# Designing a minibinder for a DUF2247 family protein

The target is a DUF2247 family protein from Bacillales: MYKTEIITKNGFDCNWSTLFIGRQFNLISALEVTNYAVKYLENNPNANNELMLELAWEQEEVKVDNILESITSDSSSEDMKREYHKWLYSTVKETYSHSSDEDIFEEIENIFSIFNTPENMYDFFRKVSDAFYYPHDSKNTIKELVEEFLETEKELIFK

The starting binder: MRRRSRASEASRREFSRRYASMSEEEREAVRSEIKSEALAAYDEALASGSPNPAQAVREFVLDPERYLEIIERVERR

Folding the sequences together gives this model.
């Protein structure tokens, strides 16, 4: 599982909708959400929302997810899509930054599975597979493919 | 206050580390104790005539030393 730090280290804002999407894809633990709520309350002394107070001490996964869903109930579909792309960008970048050339394809395959085989990764995943297995026939290195994918995802975050 | 803030941060990280390393049965016990103490903080403040019993809950959830005490109790039985 990840920490919310992979979001913020890329300069992305981490908010309640970020946490909600992170939970939906099982990218962060319920404890990570509870710790975020505690920090939020520390940094916002006038915040007295009963859901956020409950979230700060609730640690049961189902209850955490239900409270988080309630906190984010007003978020638009567009907001949730942006948070999805923050996670996809950040996980691919984190993985690429720490992977050897020998491991990178398998690790990208794992990300593809974590996000439930998303259509927006089909072309990227296929190109990485081709470059990994047939490097002398590929127009692009895996590094170039990852950088291109990350730039595309970044545009979706800031659009 | 700044001194307490740094000690609080270290305690919060220690809670997270120890909680993650516990068995599921132990984590369930810790969750139950935290819930019980949060509700008790609310009830005690209400019984003493506090106009803002939610403040007592806020003070509890912002006190990681209490969370570590709960872990120690669960680990001892």
């Amino acid at each position: 599982m990840y920490k919310t730090e992979i979001i913020t280290k890329n300069g992305f804002d981490c908010n309640w909708s970020t946490l909600f999407i992170g939970r939906q894809f099982n990218l962060i633990s319920a404890l990570e959400v509870t710790n975020y709520a505690v920090k939020y309350l520390e940094n916002n002394p006038n915040a007295n929302n009963e859901l956020m107070l409950e979230l700060a001490w609730e640690q049961e996964e189902v209850k955490v997810d239900n409270i988080l869903e309630s906190i984010t109930s007003d978020s638009s579909s567009e907001d949730m899509k942006r948070e999805y792309h923050k996670w996809l960008y950040s996980t691919v970048k984190e993985t690429y930054s720490h992977s050897s050339d020998e491991d990178i394809f398998e690790e990208i395959e794992n990300i593809f599975s974590i996000f439930n085989t998303p259509e927006n990764m089909y072309d990227f995943f296929r190109k990485v597979s081709d470059a990994f297995y047939y490097p002398h026939d590929s127009k692009n290195t895996i590094k170039e493919l990852v950088e291109e994918f990350l730039e595309t995802e970044k545009e979706l975050i800031f659009k | 206050m700044r001194r307490r803030s740094r000690a609080s941060e270290a305690s919060r990280r220690e809670f997270s580390r120890r909680y993650a390393s516990m068995s599921e049965e132990e984590r369930e016990a810790v969750r139950s104790e935290i819930k019980s103490e949060a509700l008790a903080a609310y009830d005690e403040a209400l019984a003493s005539g506090s106009p803002n019993p939610a403040q007592a809950v806020r003070e509890f959830v912002l006190d990681p030393e209490r969370y570590l005490e709960i872990i120690e109790r669960v680990e001892r039985r």

All structures here are computer models, and their binding effects are predicted rather than measured.

Step 1. The binder gets glutamine in place of Phe15, phenylalanine in place of Ile34 and isoleucine in place of Val57. On the target, Phe15 grazes Leu31 and Gln59, while Ile34 rests on Trp57 and Val57 brushes it. This variant is predicted to underperform the current lead, the starting binder. It has no reliable pose, so the cause is unclear.

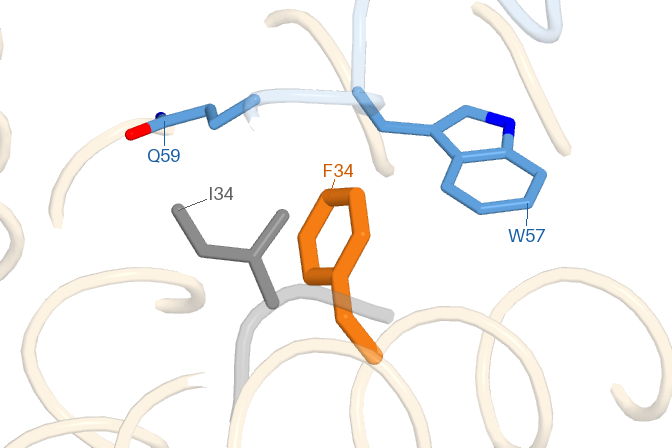
Phenylalanine in place of Ile34 near target Trp57 and Gln59, with the old side chain gray, the new orange and target residues blue. Only one of the repeated predictions is pictured each time, with dashes for its possible hydrogen bonds; the text counts only contacts that most of the models share.

Step 2. Leucine goes in place of Arg31, tryptophan in place of Asn52 and threonine in place of Leu62. Arg31 lies against target Gln59 and Glu60, Asn52 skims Asn48, and Leu62 meets Val38 and Glu42. My read on the prediction: probably a loss in affinity. The pose is uncertain, though the smaller, more polar threonine may cover Val38 poorly.

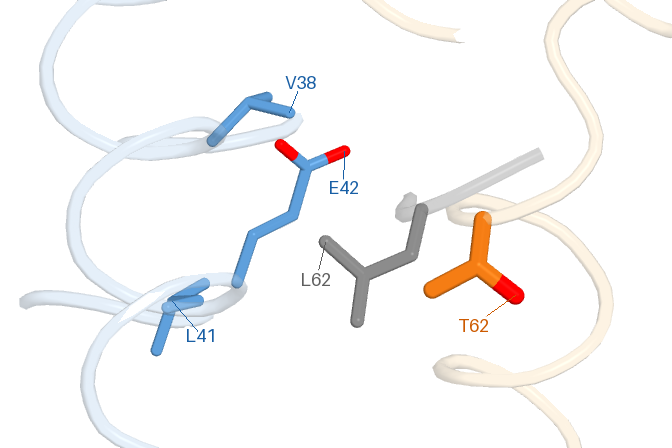
Threonine in place of Leu62, overlaid on the earlier pose, with target Val38, Leu41 and Glu42.

Step 3. Next come histidine in place of Tyr19, isoleucine in place of Lys35 and tryptophan in place of Val61. Tyr19 contacts target Leu31 and Gln59, Lys35 lies along Trp57 near the like-charged Lys63, and Val61 sits against Ala56 and Trp57. So, variant versus current lead: the variant is expected to bind more weakly. No dependable pose emerges, but tryptophan may be too bulky for valine's spot.

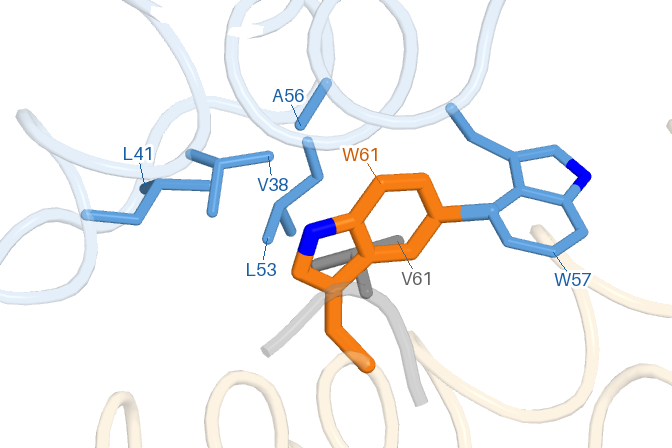
Tryptophan in place of Val61, with target Leu53, Ala56 and Trp57.

Step 4. The only mutation is arginine in place of Val61, the binder's contact with target Ala56 and Trp57. Incorporating it is predicted to reduce affinity. The model cannot place the variant with confidence, but a long, charged side chain plausibly suits this nonpolar patch badly.

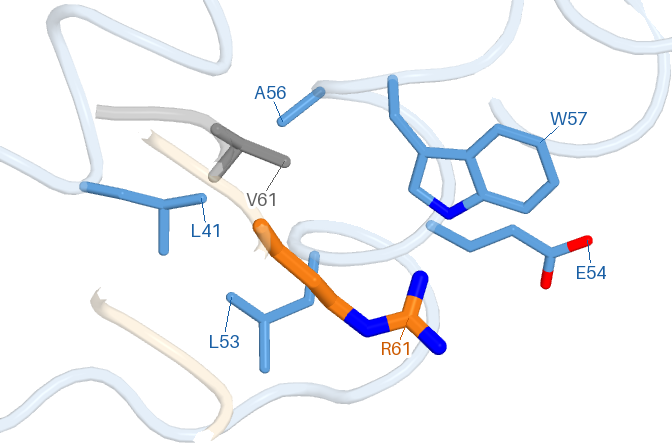
Arginine in place of Val61, with target Leu53, Ala56 and Trp57.

Step 5. This step puts tyrosine in place of Arg12, methionine in place of Ser16 and glutamate in place of Ile34. Arg12 touches target Val38 and forms a salt bridge with Glu42, Ser16 hydrogen-bonds to Asn35, and Ile34 leans on Trp57. Set against the current lead, the variant's computed binding is inferior. Its pose is unresolved, though each mutation gives up the chemistry behind an existing contact.

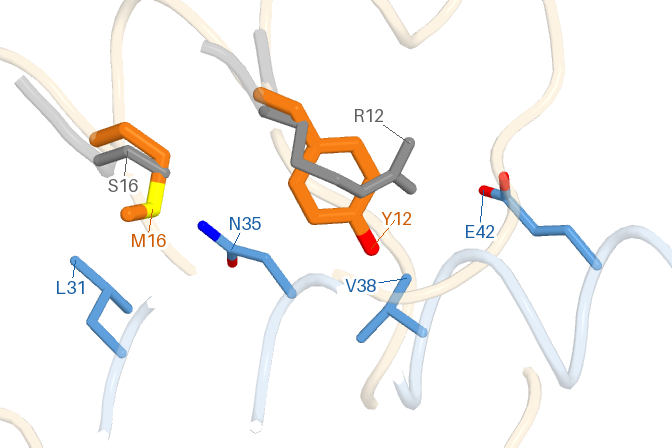
Tyrosine in place of Arg12 and methionine in place of Ser16, overlaid on the earlier pose, with target Asn35, Val38 and Glu42.

Step 6. Methionine in place of Ser16 returns, with glutamate in place of both Ala38 and Val61. Ser16 bonds to target Asn35, Ala38 touches Trp57, and Val61 meets Ala56 and Trp57. The computed call is unfavorable. No trustworthy pose results, but burying negative charges beside Trp57 could be costly.

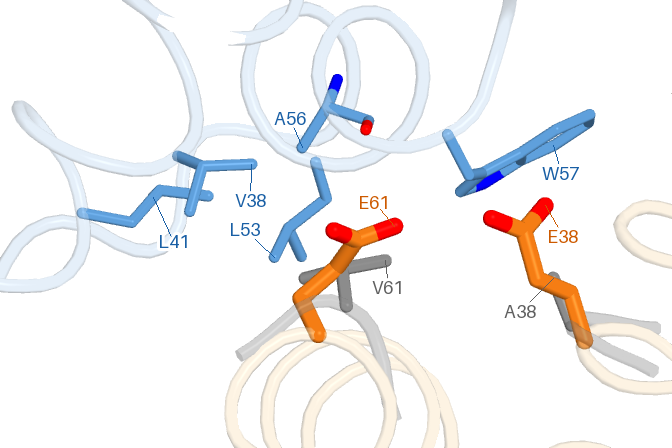
Glutamate in place of Val61 and Ala38, overlaid on the earlier pose, with target Leu53, Ala56 and Trp57.

Step 7. The binder takes lysine in place of Arg12, methionine in place of Ser16 and isoleucine in place of Val57. The old residues pair with target Glu42, bond to Asn35 and graze Trp57, respectively. The variant is predicted to underperform the current lead, with no settled pose. Every variant with Met16 has lost ground, but that mutation is never tested alone.

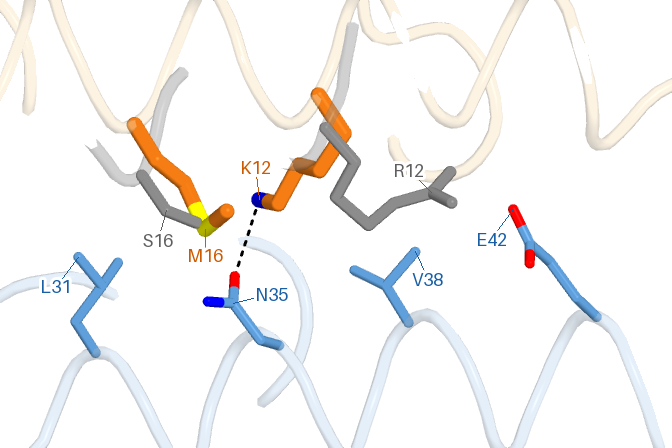
Lysine in place of Arg12 and methionine in place of Ser16, with target Asn35, Val38 and Glu42.

Step 8. Isoleucine goes in place of Leu62, which nestles against target Val38 and Glu42. My read on the model: probably lower affinity. The pose is in doubt, but shape may matter here, since isoleucine, like threonine in step 2, branches closer to the backbone than leucine.

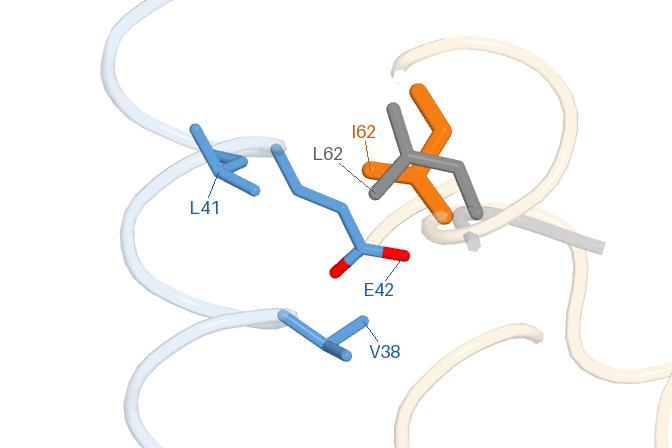
Isoleucine in place of Leu62, with target Val38, Leu41 and Glu42.

Step 9. This variant has phenylalanine in place of Tyr19, alanine in place of Ile34 and asparagine in place of Arg58. Tyr19 meets target Leu31 and Gln59, Ile34 meets Trp57, and Arg58 hydrogen-bonds to the backbone of Leu41, Asn44 and Ala47. Versus the current lead, it is expected to bind more weakly. There is no firm pose, though asparagine may be too short to make those bonds.

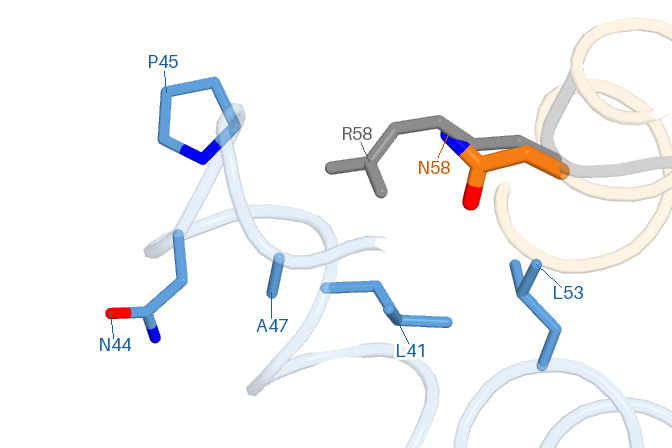
Asparagine in place of Arg58, overlaid on the earlier pose, with target Leu41, Asn44 and Ala47.

Step 10. Arginine goes in place of Glu9, which has no lasting contact with the target. Incorporating it is predicted to leave affinity about the same, and the lead stays. The pose is uncertain, but the charge reversal may be too far from the target to matter.

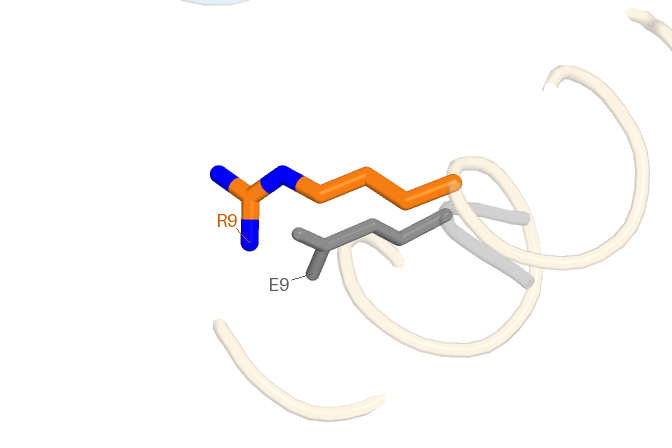
Arginine in place of Glu9, with no target residue close enough to draw.

Step 11. Isoleucine goes in place of Arg4, a binder loop residue with no regular target partner. Set against the current lead, its predicted binding is superior, and it becomes the new lead. Ile4 makes no consistent contact either, so the contacts do not explain the gain.

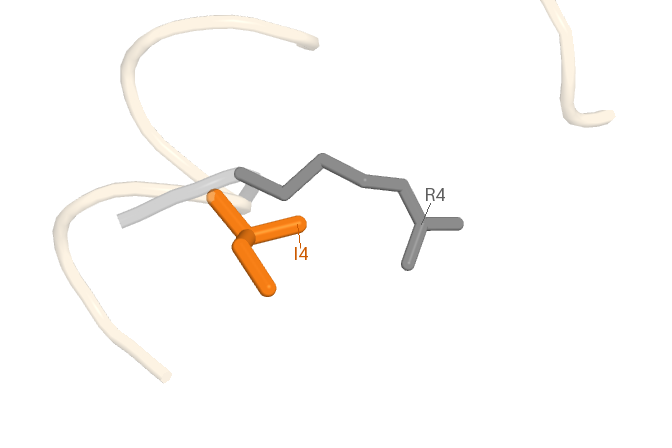
Isoleucine in place of Arg4, with no target residue close enough to draw.

Step 12. The mutations are glycine in place of Lys35, serine in place of Asn52 and glycine in place of Ala54. Lys35 lies along target Trp57, while Asn52 and Ala54 just reach Asn48 and Leu53, respectively. The computed verdict is unfavorable. The pose is unreliable, but glycines could loosen the binder's helices and leave Trp57 less covered.

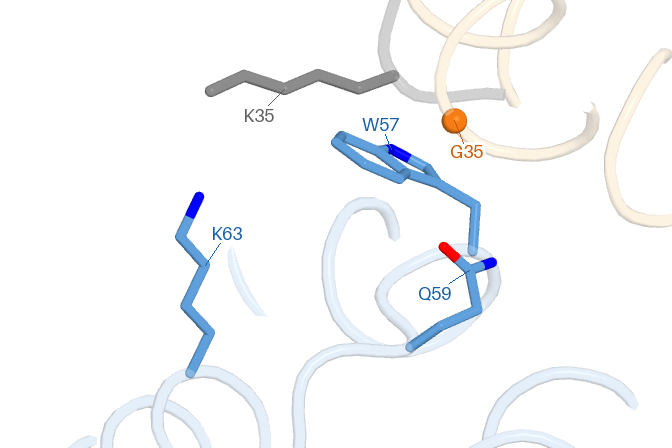
Glycine in place of Lys35, with target Trp57, Gln59 and Lys63.

Step 13. Now come lysine in place of Arg6, tyrosine in place of Phe15 and methionine in place of Ala38. Arg6 has no steady partner, Phe15 grazes target Gln59, and Ala38 touches Trp57. This binder is predicted to outperform the current lead by a wide margin, and replaces it. Tyr15 hydrogen-bonds to the backbone of target Trp57 and rests against Trp57 and Gln59, while Met38 also meets Trp57. Binder Arg12 trades its Glu42 salt bridge for a bond to Ala56's backbone, and binder Ser16 and Tyr19 gain bonds to Gln59 and Glu60. Tyrosine's hydroxyl and methionine's reach may both help, but neither is tested alone.

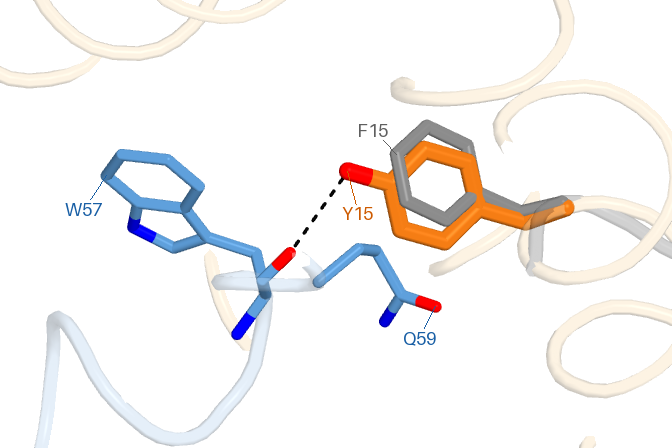
Tyrosine in place of Phe15, with the old binder overlaid on the new pose, beside target Trp57 and Gln59.

Step 14. Tyrosine goes in place of Arg27, arginine in place of Met38 and tryptophan in place of Tyr67. Arg27 brushes target Glu60, and the other two flank Trp57. My read on the prediction: probably a large loss in affinity. Tyr27 bonds to target Glu58 and Gln59, and Trp67 stays against Trp57. However, Arg38 leaves Trp57 for a salt bridge with Glu50, and binder Tyr19 loses its bond to Glu60. The new polar contacts apparently cannot make up for those lost.

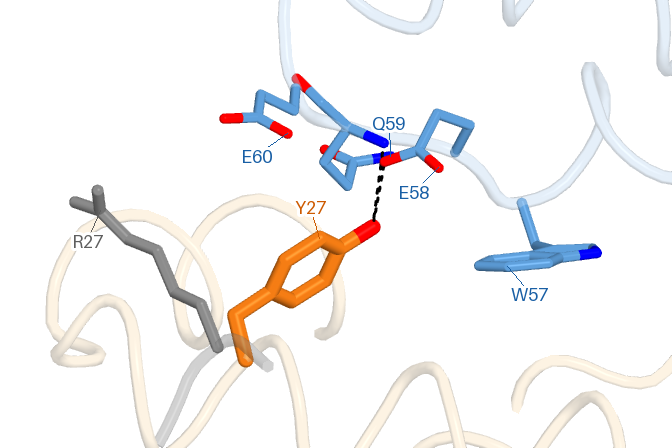
Tyrosine in place of Arg27, with target Glu58, Gln59 and Glu60.

Step 15. Aspartate goes in place of Arg58, which hydrogen-bonds to the backbone of target Leu41 and Ala47. So, variant versus current lead: the variant is expected to bind far more weakly. Asp58 only skims target Pro45, Asn48 and Leu53, and the bonds vanish. Backbone carbonyls need a hydrogen-bond donor, which the short, negative aspartate presumably cannot supply.

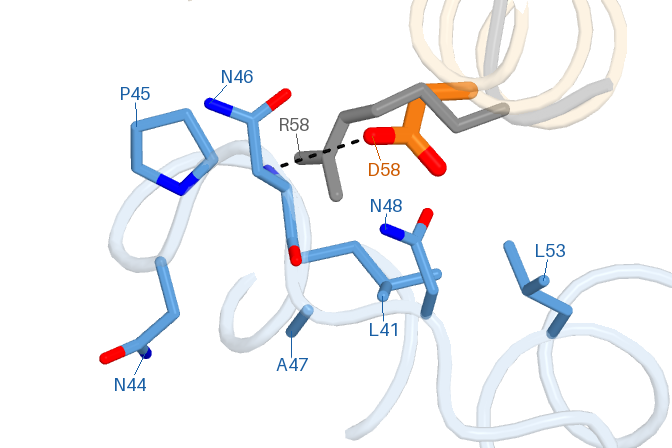
Aspartate in place of Arg58, with target Leu41, Pro45, Ala47, Asn48 and Leu53.

Step 16. This step has arginine in place of Tyr19, lysine in place of Arg27 and isoleucine in place of Met38. Tyr19 bonds to target Glu60 and contacts Gln59, Arg27 grazes Glu60, and Met38 meets Trp57. Incorporating all three is predicted to reduce affinity sharply. Arg19 keeps only Gln59, Lys27 loses touch, and Ile38 still meets Trp57. Binder Arg12 and Tyr15 also lose their bonds to the target's backbone, suggesting that the hydrogen-bond network is disturbed as a whole.

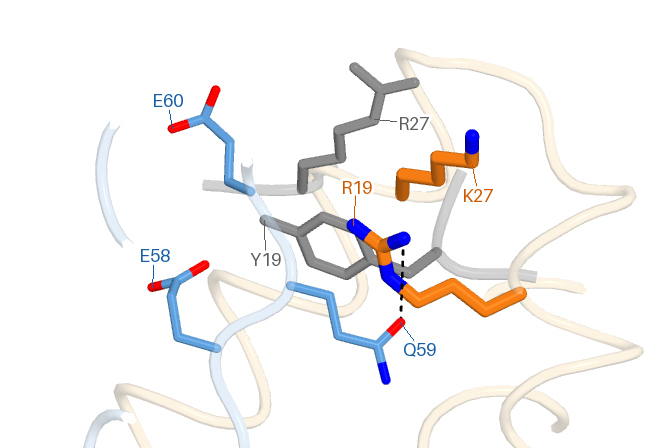
Arginine in place of Tyr19 and lysine in place of Arg27, with target Glu58, Gln59 and Glu60.

Step 17. The binder gets phenylalanine in place of Tyr15, alanine in place of Arg58 and leucine in place of Tyr67. Tyr15 bonds to the backbone of target Trp57, Arg58 to that of Leu41 and Ala47, and Tyr67 rests on Trp57. Against the current lead, modelled binding is inferior. Phe15 still touches Trp57 but has no hydroxyl to bond with, Ala58 only grazes Leu53, and Leu67 hardly reaches Trp57. Any of these losses could contribute.

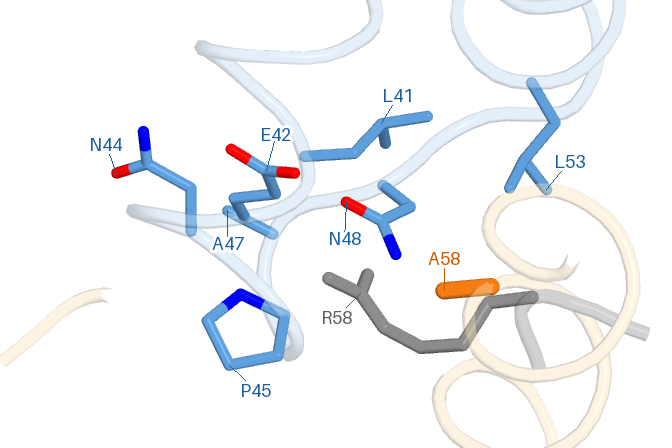
Alanine in place of Arg58, with target Leu41, Ala47 and Leu53.

Step 18. Serine goes in place of Ala7, and lysine in place of both Arg27 and Arg58. Ala7 has no steady partner, Arg27 brushes target Glu60, and Arg58 bonds to the backbone of Leu41 and Ala47. The computed call is favorable, making this the new lead. Ser7 and Lys27 change little, while Lys58 bonds to the backbone of target Leu41, Asn44, Pro45 and Ala47. Binder Arg31 also moves its salt bridge from Glu58 to Glu60. Lysine's compact charged tip may fit this cluster of carbonyls better, though the mutation is not isolated.

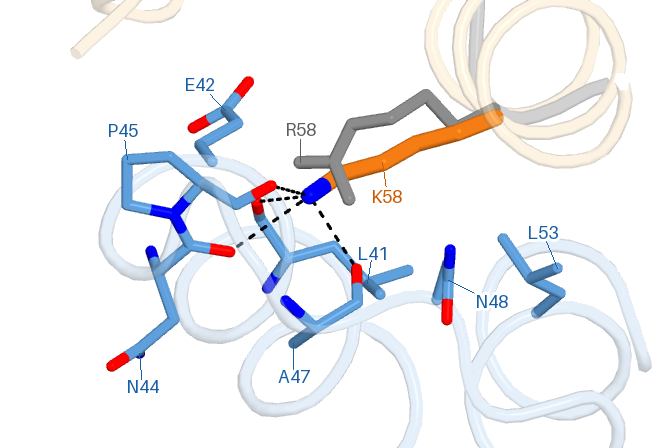
Lysine in place of Arg58, with target Leu41, Asn44, Pro45 and Ala47.

The best design combines steps 11, 13 and 18, has a confidently modelled interface, and is predicted to bind far better than the start: MRRISKSSEASRREYSRRYASMSEEEKEAVRSEIKSEMLAAYDEALASGSPNPAQAVKEFVLDPERYLEIIERVERR

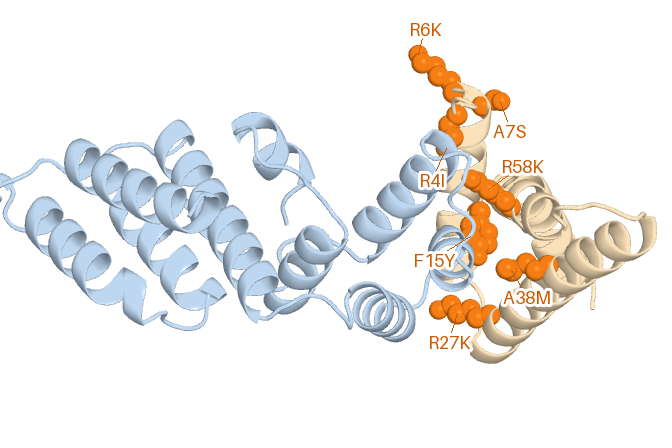
The final complex, with the target pale blue, the binder pale orange and side chains that differ from the start as orange spheres.

What does this target want? The predictions favor surrounding its Trp57 with nonpolar surface, supplied by binder Ile34, Met38, Val61, Tyr67 and the stems of Arg31 and Lys35. At binder position 58, they favor a long, positive donor, lysine or arginine, reaching the target's backbone from Leu41 to Ala47. They also favor tyrosines at binder positions 15 and 19, bonding to Trp57's backbone and to Glu60, supported by Arg12, Ser16 and Arg31. Leucine suits binder position 62, against target Val38, and isoleucine helps at position 4, where it ends up touching Glu42.

The clearest things to avoid, each tested alone, are aspartate at binder position 58, arginine at 61 and isoleucine at 62. Less certainly, the predictions also disfavor charge at 38, glycines in the contacting helices and replacing the tyrosines around target Trp57 and Glu60.